A methionine, flexible and greasy, sits at the very start of the target chain and forms part of the binding site. Nearby lie an acidic glutamate, a stretch of hydrophobic strand and the chain's other end. The target is an AAA family ATPase from Alcanivorax, possibly a single domain of it, and the binder is a nanobody. All structures and binding outcomes here come from computation, and none has been measured.

The target: MAELYAFAGLPGVGKTTLAIALAQRTGATYLRVDAVEQGLRNTCGLAIHAEGYELAAYMATDCLKQGLSVICDSCNTVAASRVGWQQAADAAGAACINIEVICSDAEEHRRRVVARTSSLPGLIVPTWSAVQAREYETWSVPVIRIDTAGRPAQACSEELFANLGV

The starting nanobody: EVQLVESGGGLVQAGGSLRLSCAASGRTSSINSMGWFRQAPGKERTFVARIWKKIELEYYADSVKGRFTISRDNAKNTVYLQMNSLKPEDTAIYYCAARKVGNTRAYFDYWGQGTQVTVSS

Structure prediction before any mutation:
């Protein structure tokens, strides 16, 4: 049975690093909502609201129906997106495993946000004030939490793999 | 290696209940998740329910949601399937399956021999 891995986390917490590590470990299809959104802007000239999440969810369901596990890399900070990932997995008869990545050291988190650059052409990375203002709802469903504060990426990814049994 | 043994099957009237058990033995520390599948006469084996060992997650096929509940007792290395509001369509051989730690593919590594559930109308 294929699985949907739904990542969540504010910009700068190390979420994408762990999502990529999981993709490399498992061979699961990696879908990055920022990349979908930027592609839509570049190709179609759209003012993006939910279209990146909606398109990525559509693609995730299609992959899952083919027996391919999927990693959904997005901030995923509100119930609307979290329900969307659950619904995409349900449509394919696949489990949705939620993975929250945090950085509990606020100064370390700030330094990471300020130092960030983007590998996606045209994508503008958020400021620390934008990250601090970001809506982040509490979780109402089970979630695996990985705290990256004070820890190297390899230790965090090994913990994630152990929790998932991969 | 892991061995899985199902029990609790039988004959029951429509609307009744049964509880299946699946006891795991051997290298049970290698189990990441366990689940139930079923095979009706002349049909392919289909998924019923799955429970993870280390995370708080259960997953059900649409056809059994709200009627069946999967649970585990880690101390006994046993997984249960509580089947309520049984229908004739639930008649099948029920198989326990386990997926091992480190398996990154979409299949289950270990299978039991199955237990018959027959729901009469």
């Amino acid at each position: 049975m294929a699985e949907l891995y739904a990542f969540a986390g504010l910009p700068g917490v190390g979420k994408t690093t762990l999502a990529i590590a999981l993709a490399q470990r498992t061979g699961a299809t990696y879908l990055r909502v920022d990349a979908v959104e930027q592609g839509l802007r570049n190709t179609c000239g759209l003012a993006i609201h939910a279209e990146g999440y909606e398109l990525a969810a559509y693609m995730a369901t299609d992959c899952l129906k083919q027996g391919l596990s999927v990693i959904c890399d997005s901030c995923n900070t509100v119930a609307a997106s979290r329900v969307g990932w659950q619904q995409a997995a349900d449509a394919a008869g696949a489990a949705c495993i939620n993975i929250e990545v945090i950085c509990s050291d606020a100064e370390e988190h700030r330094r990471r946000v300020v130092a960030r650059t983007s590998s996606l052409p045209g994508l503008i990375v958020p400021t620390w004030s934008a990250v601090q203002a970001r809506e982040y709802e509490t979780w109402s469903v089970p979630v695996i939490r990985i705290d990256t504060a004070g820890r190297p990426a390899q230790a965090c990814s090994e913990e994630l793999f152990a929790n998932l049994g991969v | 290696e892991v061995q899985l043994v199902e029990s609790g099957g039988g004959l029951v009237q429509a609307g009744g209940s049964l509880r299946l058990s699946c006891a795991a033995s051997g290298r049970t520390s290698s189990i990441n998740s366990m689940g139930w599948f079923r095979q009706a006469p002349g049909k392919e084996r289909t998924f019923v329910a799955r429970i993870w060992k280390k995370i708080e997650l259960e997953y059900y096929a649409d056809s059994v949601k709200g009627r069946f509940t999967i649970s585990r007792d880690n101390a006994k290395n046993t997984v249960y399937l509580q089947m309520n509001s049984l229908k004739p369509e639930d008649t099948a051989i029920y198989y326990c399956a386990a997926r091992k730690v480190g398996n990154t593919r979409a299949y289950f590594d270990y299978w039991g021999q199955g237990t018959q559930v027959t729901v009469s109308s």

Numbering runs sequentially along each chain, without antibody conventions, and residues belong to the binder unless marked as the target's. In the starting model, framework Phe47 touches target Met1, CDR2 covers target Ala95, Ile97 and Ile144, and CDR3 reaches both chain ends. Each step is compared with the current lead, initially this design.

Q: What happens with Tyr59Phe in CDR2 and Thr104Gly in CDR3?

A: The design ranks far worse, with no reliable pose. Tyr59 lies against target Met1 and Gly93 to Ala95, hydrogen bonding to Ala94's backbone, while Thr104 contacts target Thr26 and Val166. Losing either the tyrosine hydroxyl or the threonine side chain could be responsible.

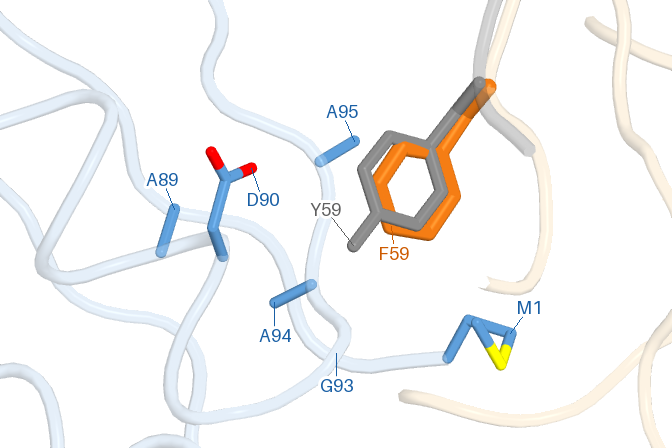
Tyr59Phe near target Met1 and Ala94, with the old side chain gray, the new one orange and target residues blue. Each close-up shows one of several predicted models, with close polar atoms joined by dashes; the text follows the consensus of the predictions, so the two can differ.

Q: How about Tyr59Asn with Gly102Ile in CDR3?

A: The predicted effect is strongly negative, and the binder's placement becomes uncertain. Asparagine lacks the ring's reach. Gly102 makes a backbone-to-backbone hydrogen bond with target Gly165, a close approach that a branched side chain might obstruct.

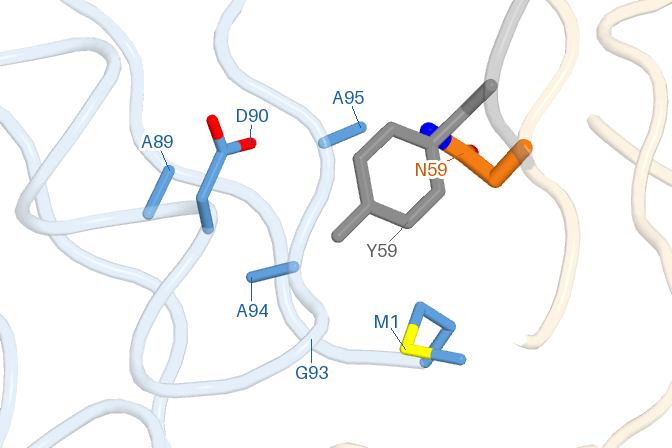
Tyr59Asn beside target Met1, Gly93 and Ala94.

Q: What do Lys53Phe and Lys54Arg do in CDR2?

A: They come out far ahead in the prediction, and both carry forward. Neither lysine nor phenylalanine at 53 holds a steady contact. Arg54 grazes target Ala162 and Asn163, as lysine does, and also Gly165. Meanwhile Trp52 gains packing on target Glu3, and Ile55 on target Ile97. The loop may sit more snugly, though neither change can be credited alone.

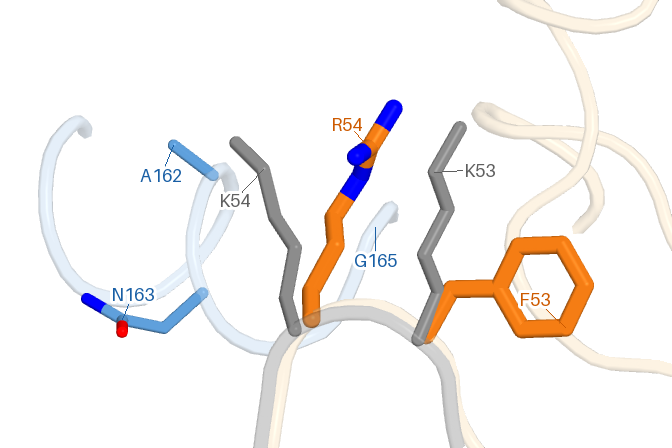
Lys53Phe and Lys54Arg with target Ala162, Asn163 and Gly165.

Q: Suppose we make Arg54Leu and Gly102Asn?

A: This is far inferior by the score, and no convincing complex emerges. Leucine puts a greasy group where arginine skims the end of the target's last helix. Asparagine at 102 may disturb the backbone pairing with target Gly165.

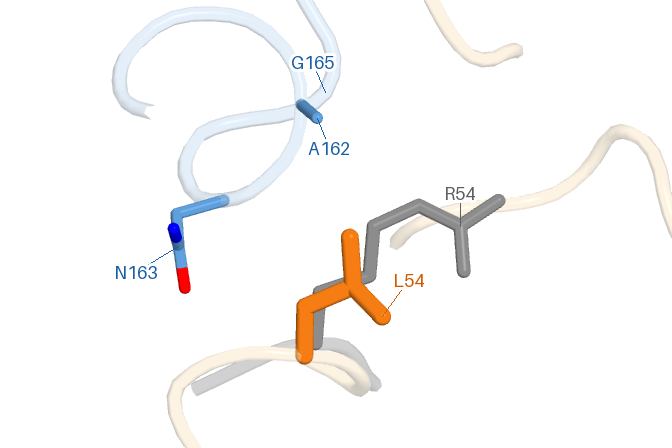
Arg54Leu, laid onto the earlier design's pose, near target Ala162 and Asn163.

Q: What follows from Arg50Gly and Ile55Leu, both in CDR2?

A: They are predicted to diminish binding sharply, leaving no dependable pose. Glycine cannot replace Arg50's salt bridge to target Glu3. Leucine branches differently from Ile55 and may fit less well against target Ile97, Ile144 and Asn163.

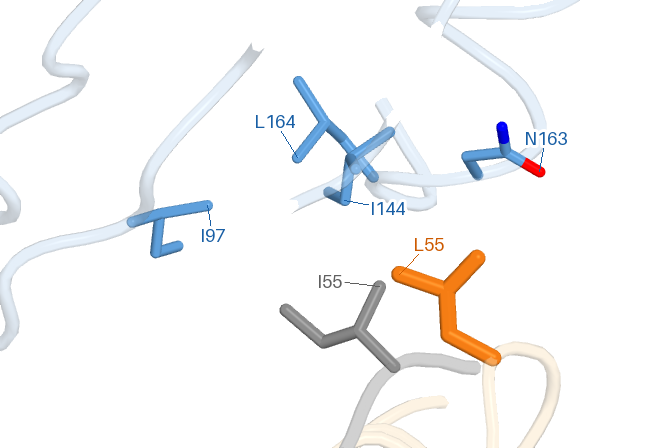
Ile55Leu among target Ile97, Ile144 and Asn163.

Q: Where do Leu57Ile in CDR2 and Phe108Tyr in CDR3 take us?

A: The pair ranks much worse, and the model cannot settle on a pose. Leu57 rests on target Ile97, while Phe108 only brushes target Met1. A shifted branch or added hydroxyl might upset the fit, but these contacts hardly explain so large a loss.

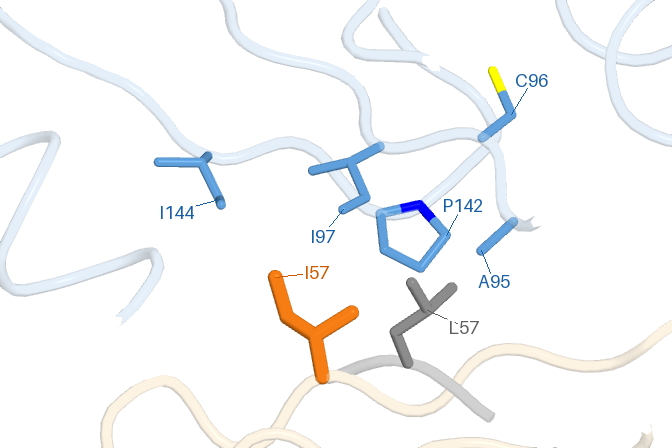
Leu57Ile next to target Ala95, Ile97 and Pro142.

Q: What about Met34Val in CDR1 with Tyr107Thr in CDR3?

A: The predicted effect is positive, and this becomes the current lead. Position 34 has no steady target contact before or after, and threonine at 107 brushes target Met1 just as tyrosine does. The contacts leave the gain unexplained. These smaller, beta-branched residues may influence loop shape.

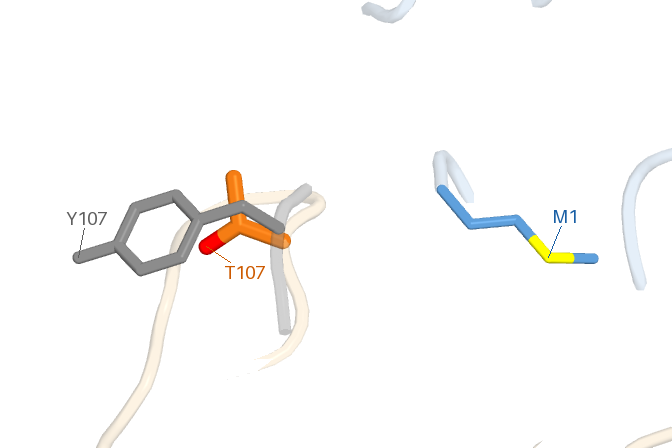
Tyr107Thr beside target Met1.

Q: How does Asn32Tyr in CDR1 fare alongside Gly102Gln?

A: It falls far behind in the prediction, without a trustworthy pose. Asn32 hydrogen bonds to the backbone of target Leu164, and Gly102 to that of target Gly165. Both replacements add bulk where the binder meets the target's tail, so crowding is plausible.

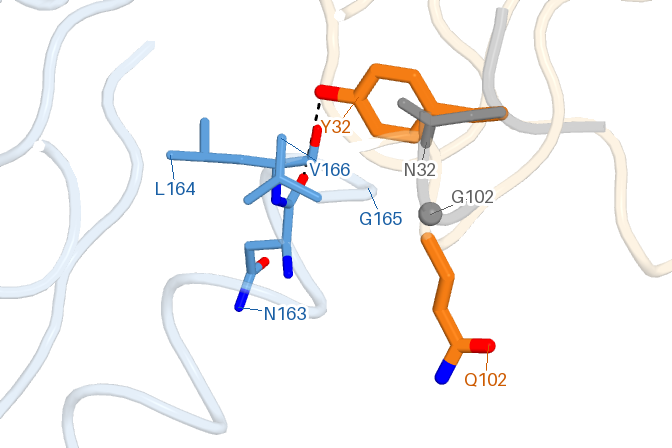
Asn32Tyr and Gly102Gln around target Leu164, Gly165 and Val166.

Q: What comes of Tyr59Gln with Arg99Leu in CDR3?

A: The design ranks about level, so the current lead stays. Gln59 keeps contact with target Ala95 and hydrogen bonds to target Gly93's backbone, replacing the tyrosine's broader packing and its bonds to target Ala94 and, by now, Asp90. Leu99 loses arginine's salt bridge to target Glu3 and its bond to target Met1's backbone. Trp52 also leaves target Ile97, and Ile55 leaves target Asn163. The contacts do not explain the tie, but neither Tyr59 nor Arg99 appears indispensable.

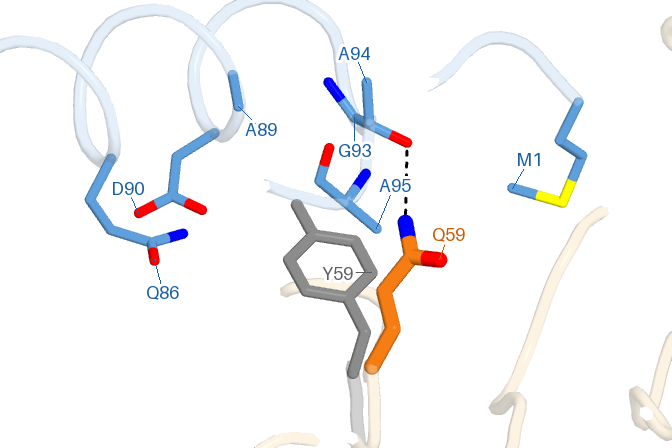
Tyr59Gln with target Asp90, Gly93, Ala94 and Ala95.

Q: What if CDR3 takes Val101Ala and Ala106Gly?

A: The result is much inferior by the score. Ala101 only grazes target Gly165, where valine packs. Gly106 keeps the backbone bond to target Met1 but loses alanine's packing on target Met1 and Ala2. Ile55 slips off target Ile97, and the bonds from Tyr59 to target Asp90 and Arg99 to target Met1 disappear. Trimming these side chains seems to loosen the wider interface.

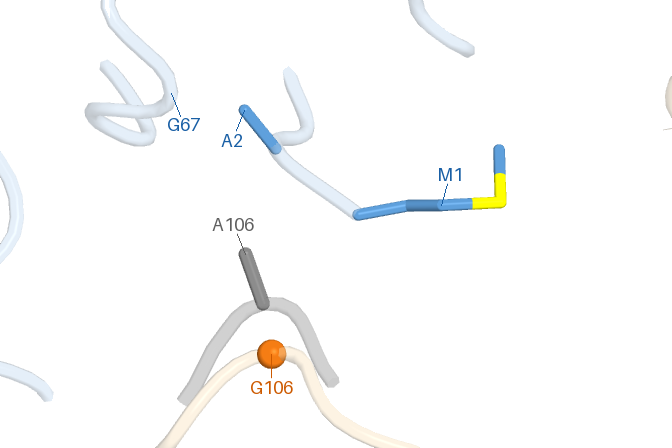
Ala106Gly near target Met1, Ala2 and Gly67.

Q: And Arg54Leu paired with Gly102Gln?

A: The predicted effect is heavily negative, with no credible placement. Arginine's light touch on the target's tail and glycine's backbone pairing are both put at risk. Each change has appeared only in pairs that lose the pose, so their effects cannot be separated.

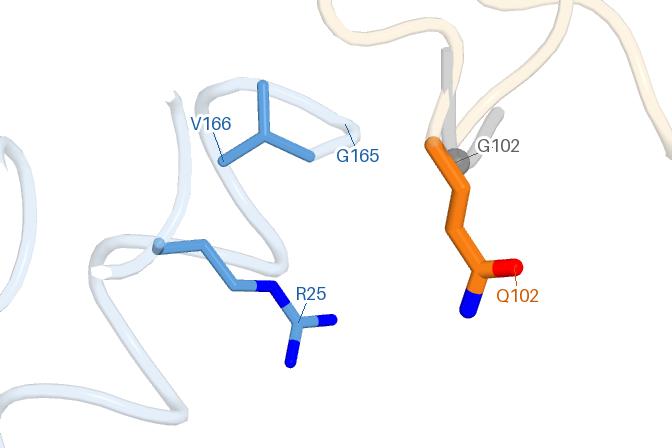
Gly102Gln, laid onto the earlier design's pose, near target Arg25, Gly165 and Val166.

Q: What is the effect of Arg54His with Asn103Gln in CDR3?

A: This ranks worse. The shorter histidine brushes only target Asn163, giving up Ala162 and Gly165. Gln103 grazes target Gly165 and Val166 as asparagine does, but Val101 loses its packing on target Gly165. A looser hold on the tail may account for the decline.

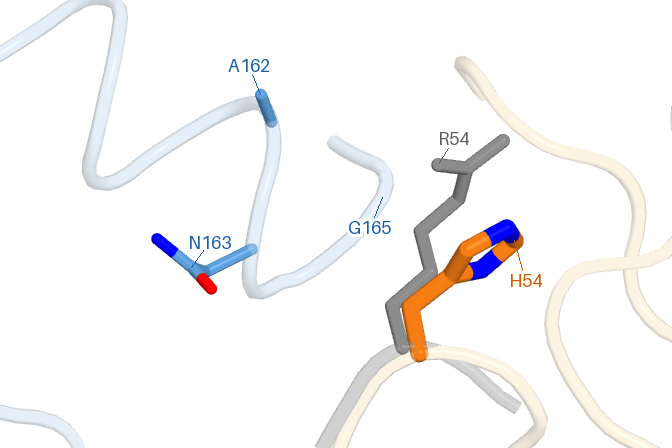
Arg54His beside target Ala162, Asn163 and Gly165.

Q: How does CDR3 respond to Asn103Tyr and Ala106Tyr?

A: They are predicted to diminish binding greatly, and no firm pose remains. Asn103 skirts the target's tail, while Ala106 sits against target Met1 and Ala2. A large ring at either position may keep the loop from reaching its backbone partners.

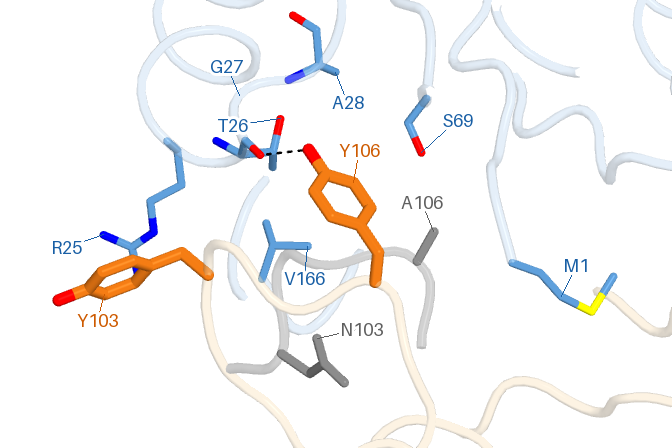
Asn103Tyr and Ala106Tyr with target Met1, Arg25, Thr26 and Val166.

Q: What do we get from Ile55Leu and Leu57Arg?

A: The variant comes out far behind in the prediction, its position unresolved. Both original residues lie on target Ile97. Arginine brings a charge to that hydrophobic patch while leucine reshapes the neighboring contact, and either could spoil the packing.

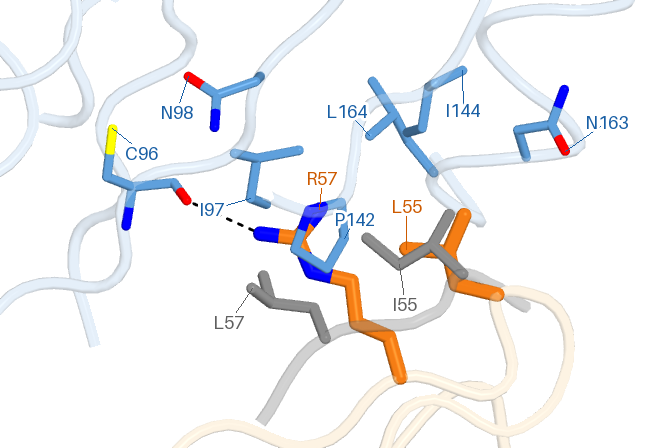
Ile55Leu and Leu57Arg by target Ile97, Pro142 and Ile144.

Q: What happens when Arg99Gln joins Phe108Arg?

A: The design ranks far worse. Gln99 loses arginine's links to target Met1 and Glu3, Arg108 merely brushes target Met1 as phenylalanine does, and Tyr59 loses its bond to target Asp90. Since Leu99 drops the same links in a design that ties, suspicion falls partly on Arg108, though Gln59 may compensate in that earlier pair.

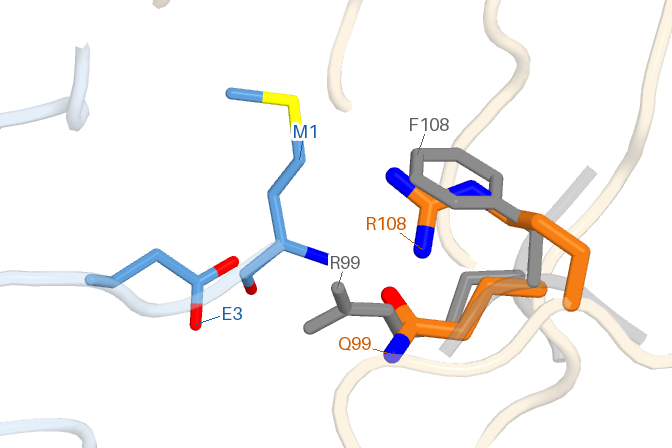
Arg99Gln and Phe108Arg near target Met1 and Glu3.

Q: How do Ile55Val and Gly102Arg compare?

A: They are far inferior by the score and yield no reliable pose. Valine offers one carbon less to target Ile97 and Ile144, while arginine puts a long side chain at the backbone pairing with target Gly165. Every replacement of Gly102 so far accompanies a lost pose.

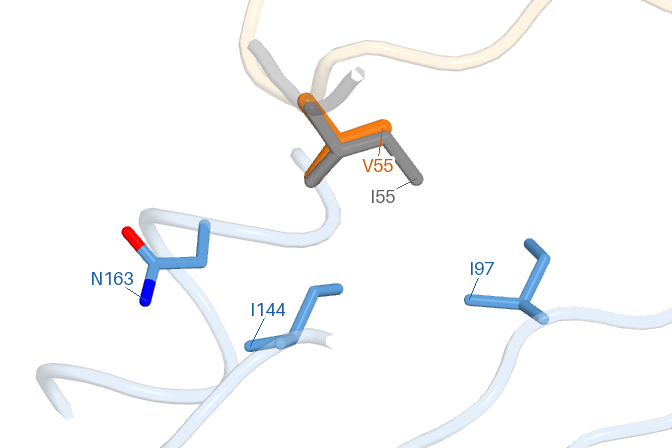
Ile55Val facing target Ile97, Ile144 and Asn163.

Q: What about Val101Tyr together with Ala106Gln?

A: The predicted effect is negative. Tyr101 still packs on target Gly165, and Gln106 keeps alanine's contacts while adding a hydrogen bond to target Ser69. However, Tyr59 loses its bond to target Asp90, and Arg99 its bond to target Met1. The extra bulk may nudge the binder enough to outweigh the new bond.

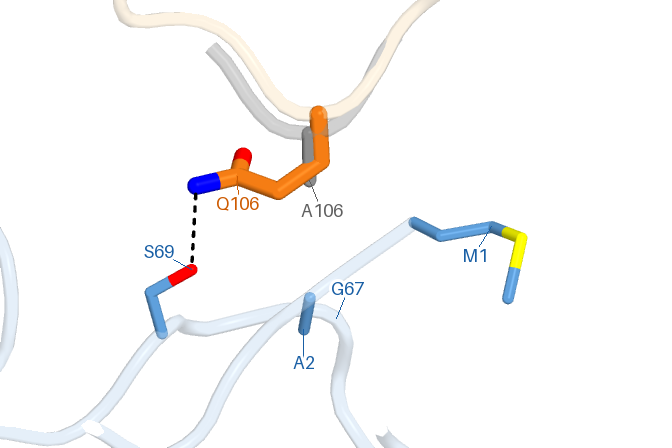
Ala106Gln with target Met1, Ala2 and Ser69.

Q: Where does Arg50Asn with Tyr59Phe leave the design?

A: It ranks much worse. The pose shifts, and Asn50 only grazes target Glu3, Ala95 and Ile97, with no salt bridge. Phe59 loses tyrosine's hydrogen bonds and moves to target Ile97 and Pro142. Framework Phe47 trades target Met1 for Gly93 and Ala94, and Thr46 also meets target Gly93. Trp52 leaves target Ala95, and Ile55 leaves target Ile97. The lost polar contacts probably help hold the original alignment.

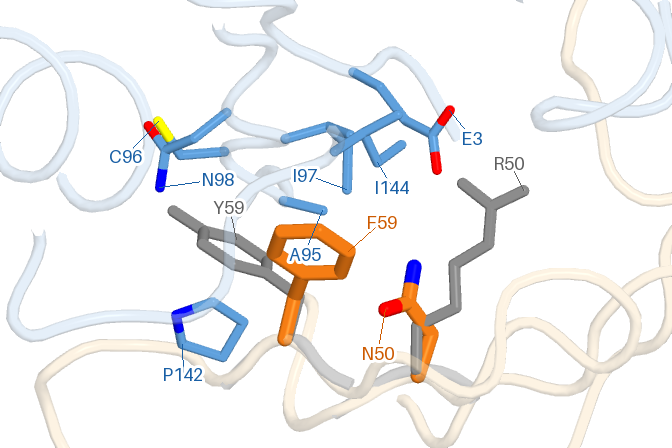
Arg50Asn and Tyr59Phe near target Glu3, Ile97 and Pro142, with the old binder laid onto the new pose.

The best design overall carries Met34Val, Lys53Phe, Lys54Arg and Tyr107Thr. It ranks far better than the start, and its predicted interface is moderately confident.

Its sequence: EVQLVESGGGLVQAGGSLRLSCAASGRTSSINSVGWFRQAPGKERTFVARIWFRIELEYYADSVKGRFTISRDNAKNTVYLQMNSLKPEDTAIYYCAARKVGNTRATFDYWGQGTQVTVSS

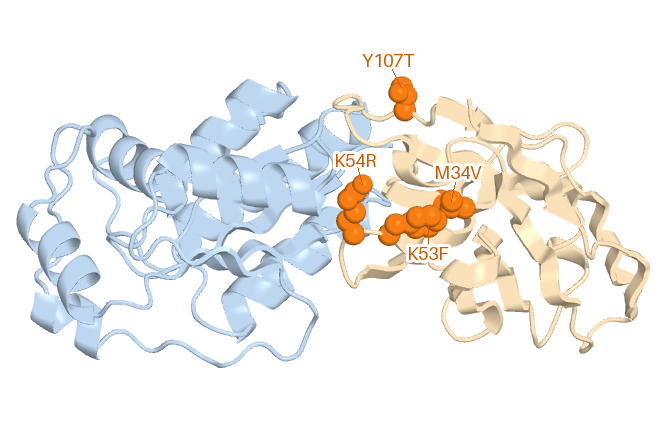
The whole final complex, with the target pale blue, the binder pale orange and side chains that differ from the start as orange spheres.

What does this target want? Because the changes come in pairs, preferences at single positions remain inferences. The predictions favor a binder that holds both ends of the target chain through backbone hydrogen bonds. That suggests glycine at 102 against target Gly165, a compact alanine at 106 against target Met1, and Asn32 at target Leu164, with Val101 and Thr104 supplying packing.

Between those ends, they favor Arg50 opposite target Glu3, and hydrophobic Trp52, Ile55 and Leu57 over the patch around target Ile97. Position 59 seems to need a long side chain that can hydrogen bond, such as tyrosine or perhaps glutamine, while Arg99 can be replaced in at least one pairing. The gains come from the margins, with Phe53 and Arg54 as one pair and Val34 and Thr107 as another.

The predictions discourage any side chain at 102, removing the charge at 50, reshaping the branched residues at 55 and 57, swapping Phe108 for something more polar, and making 101 and 106 either smaller or much larger.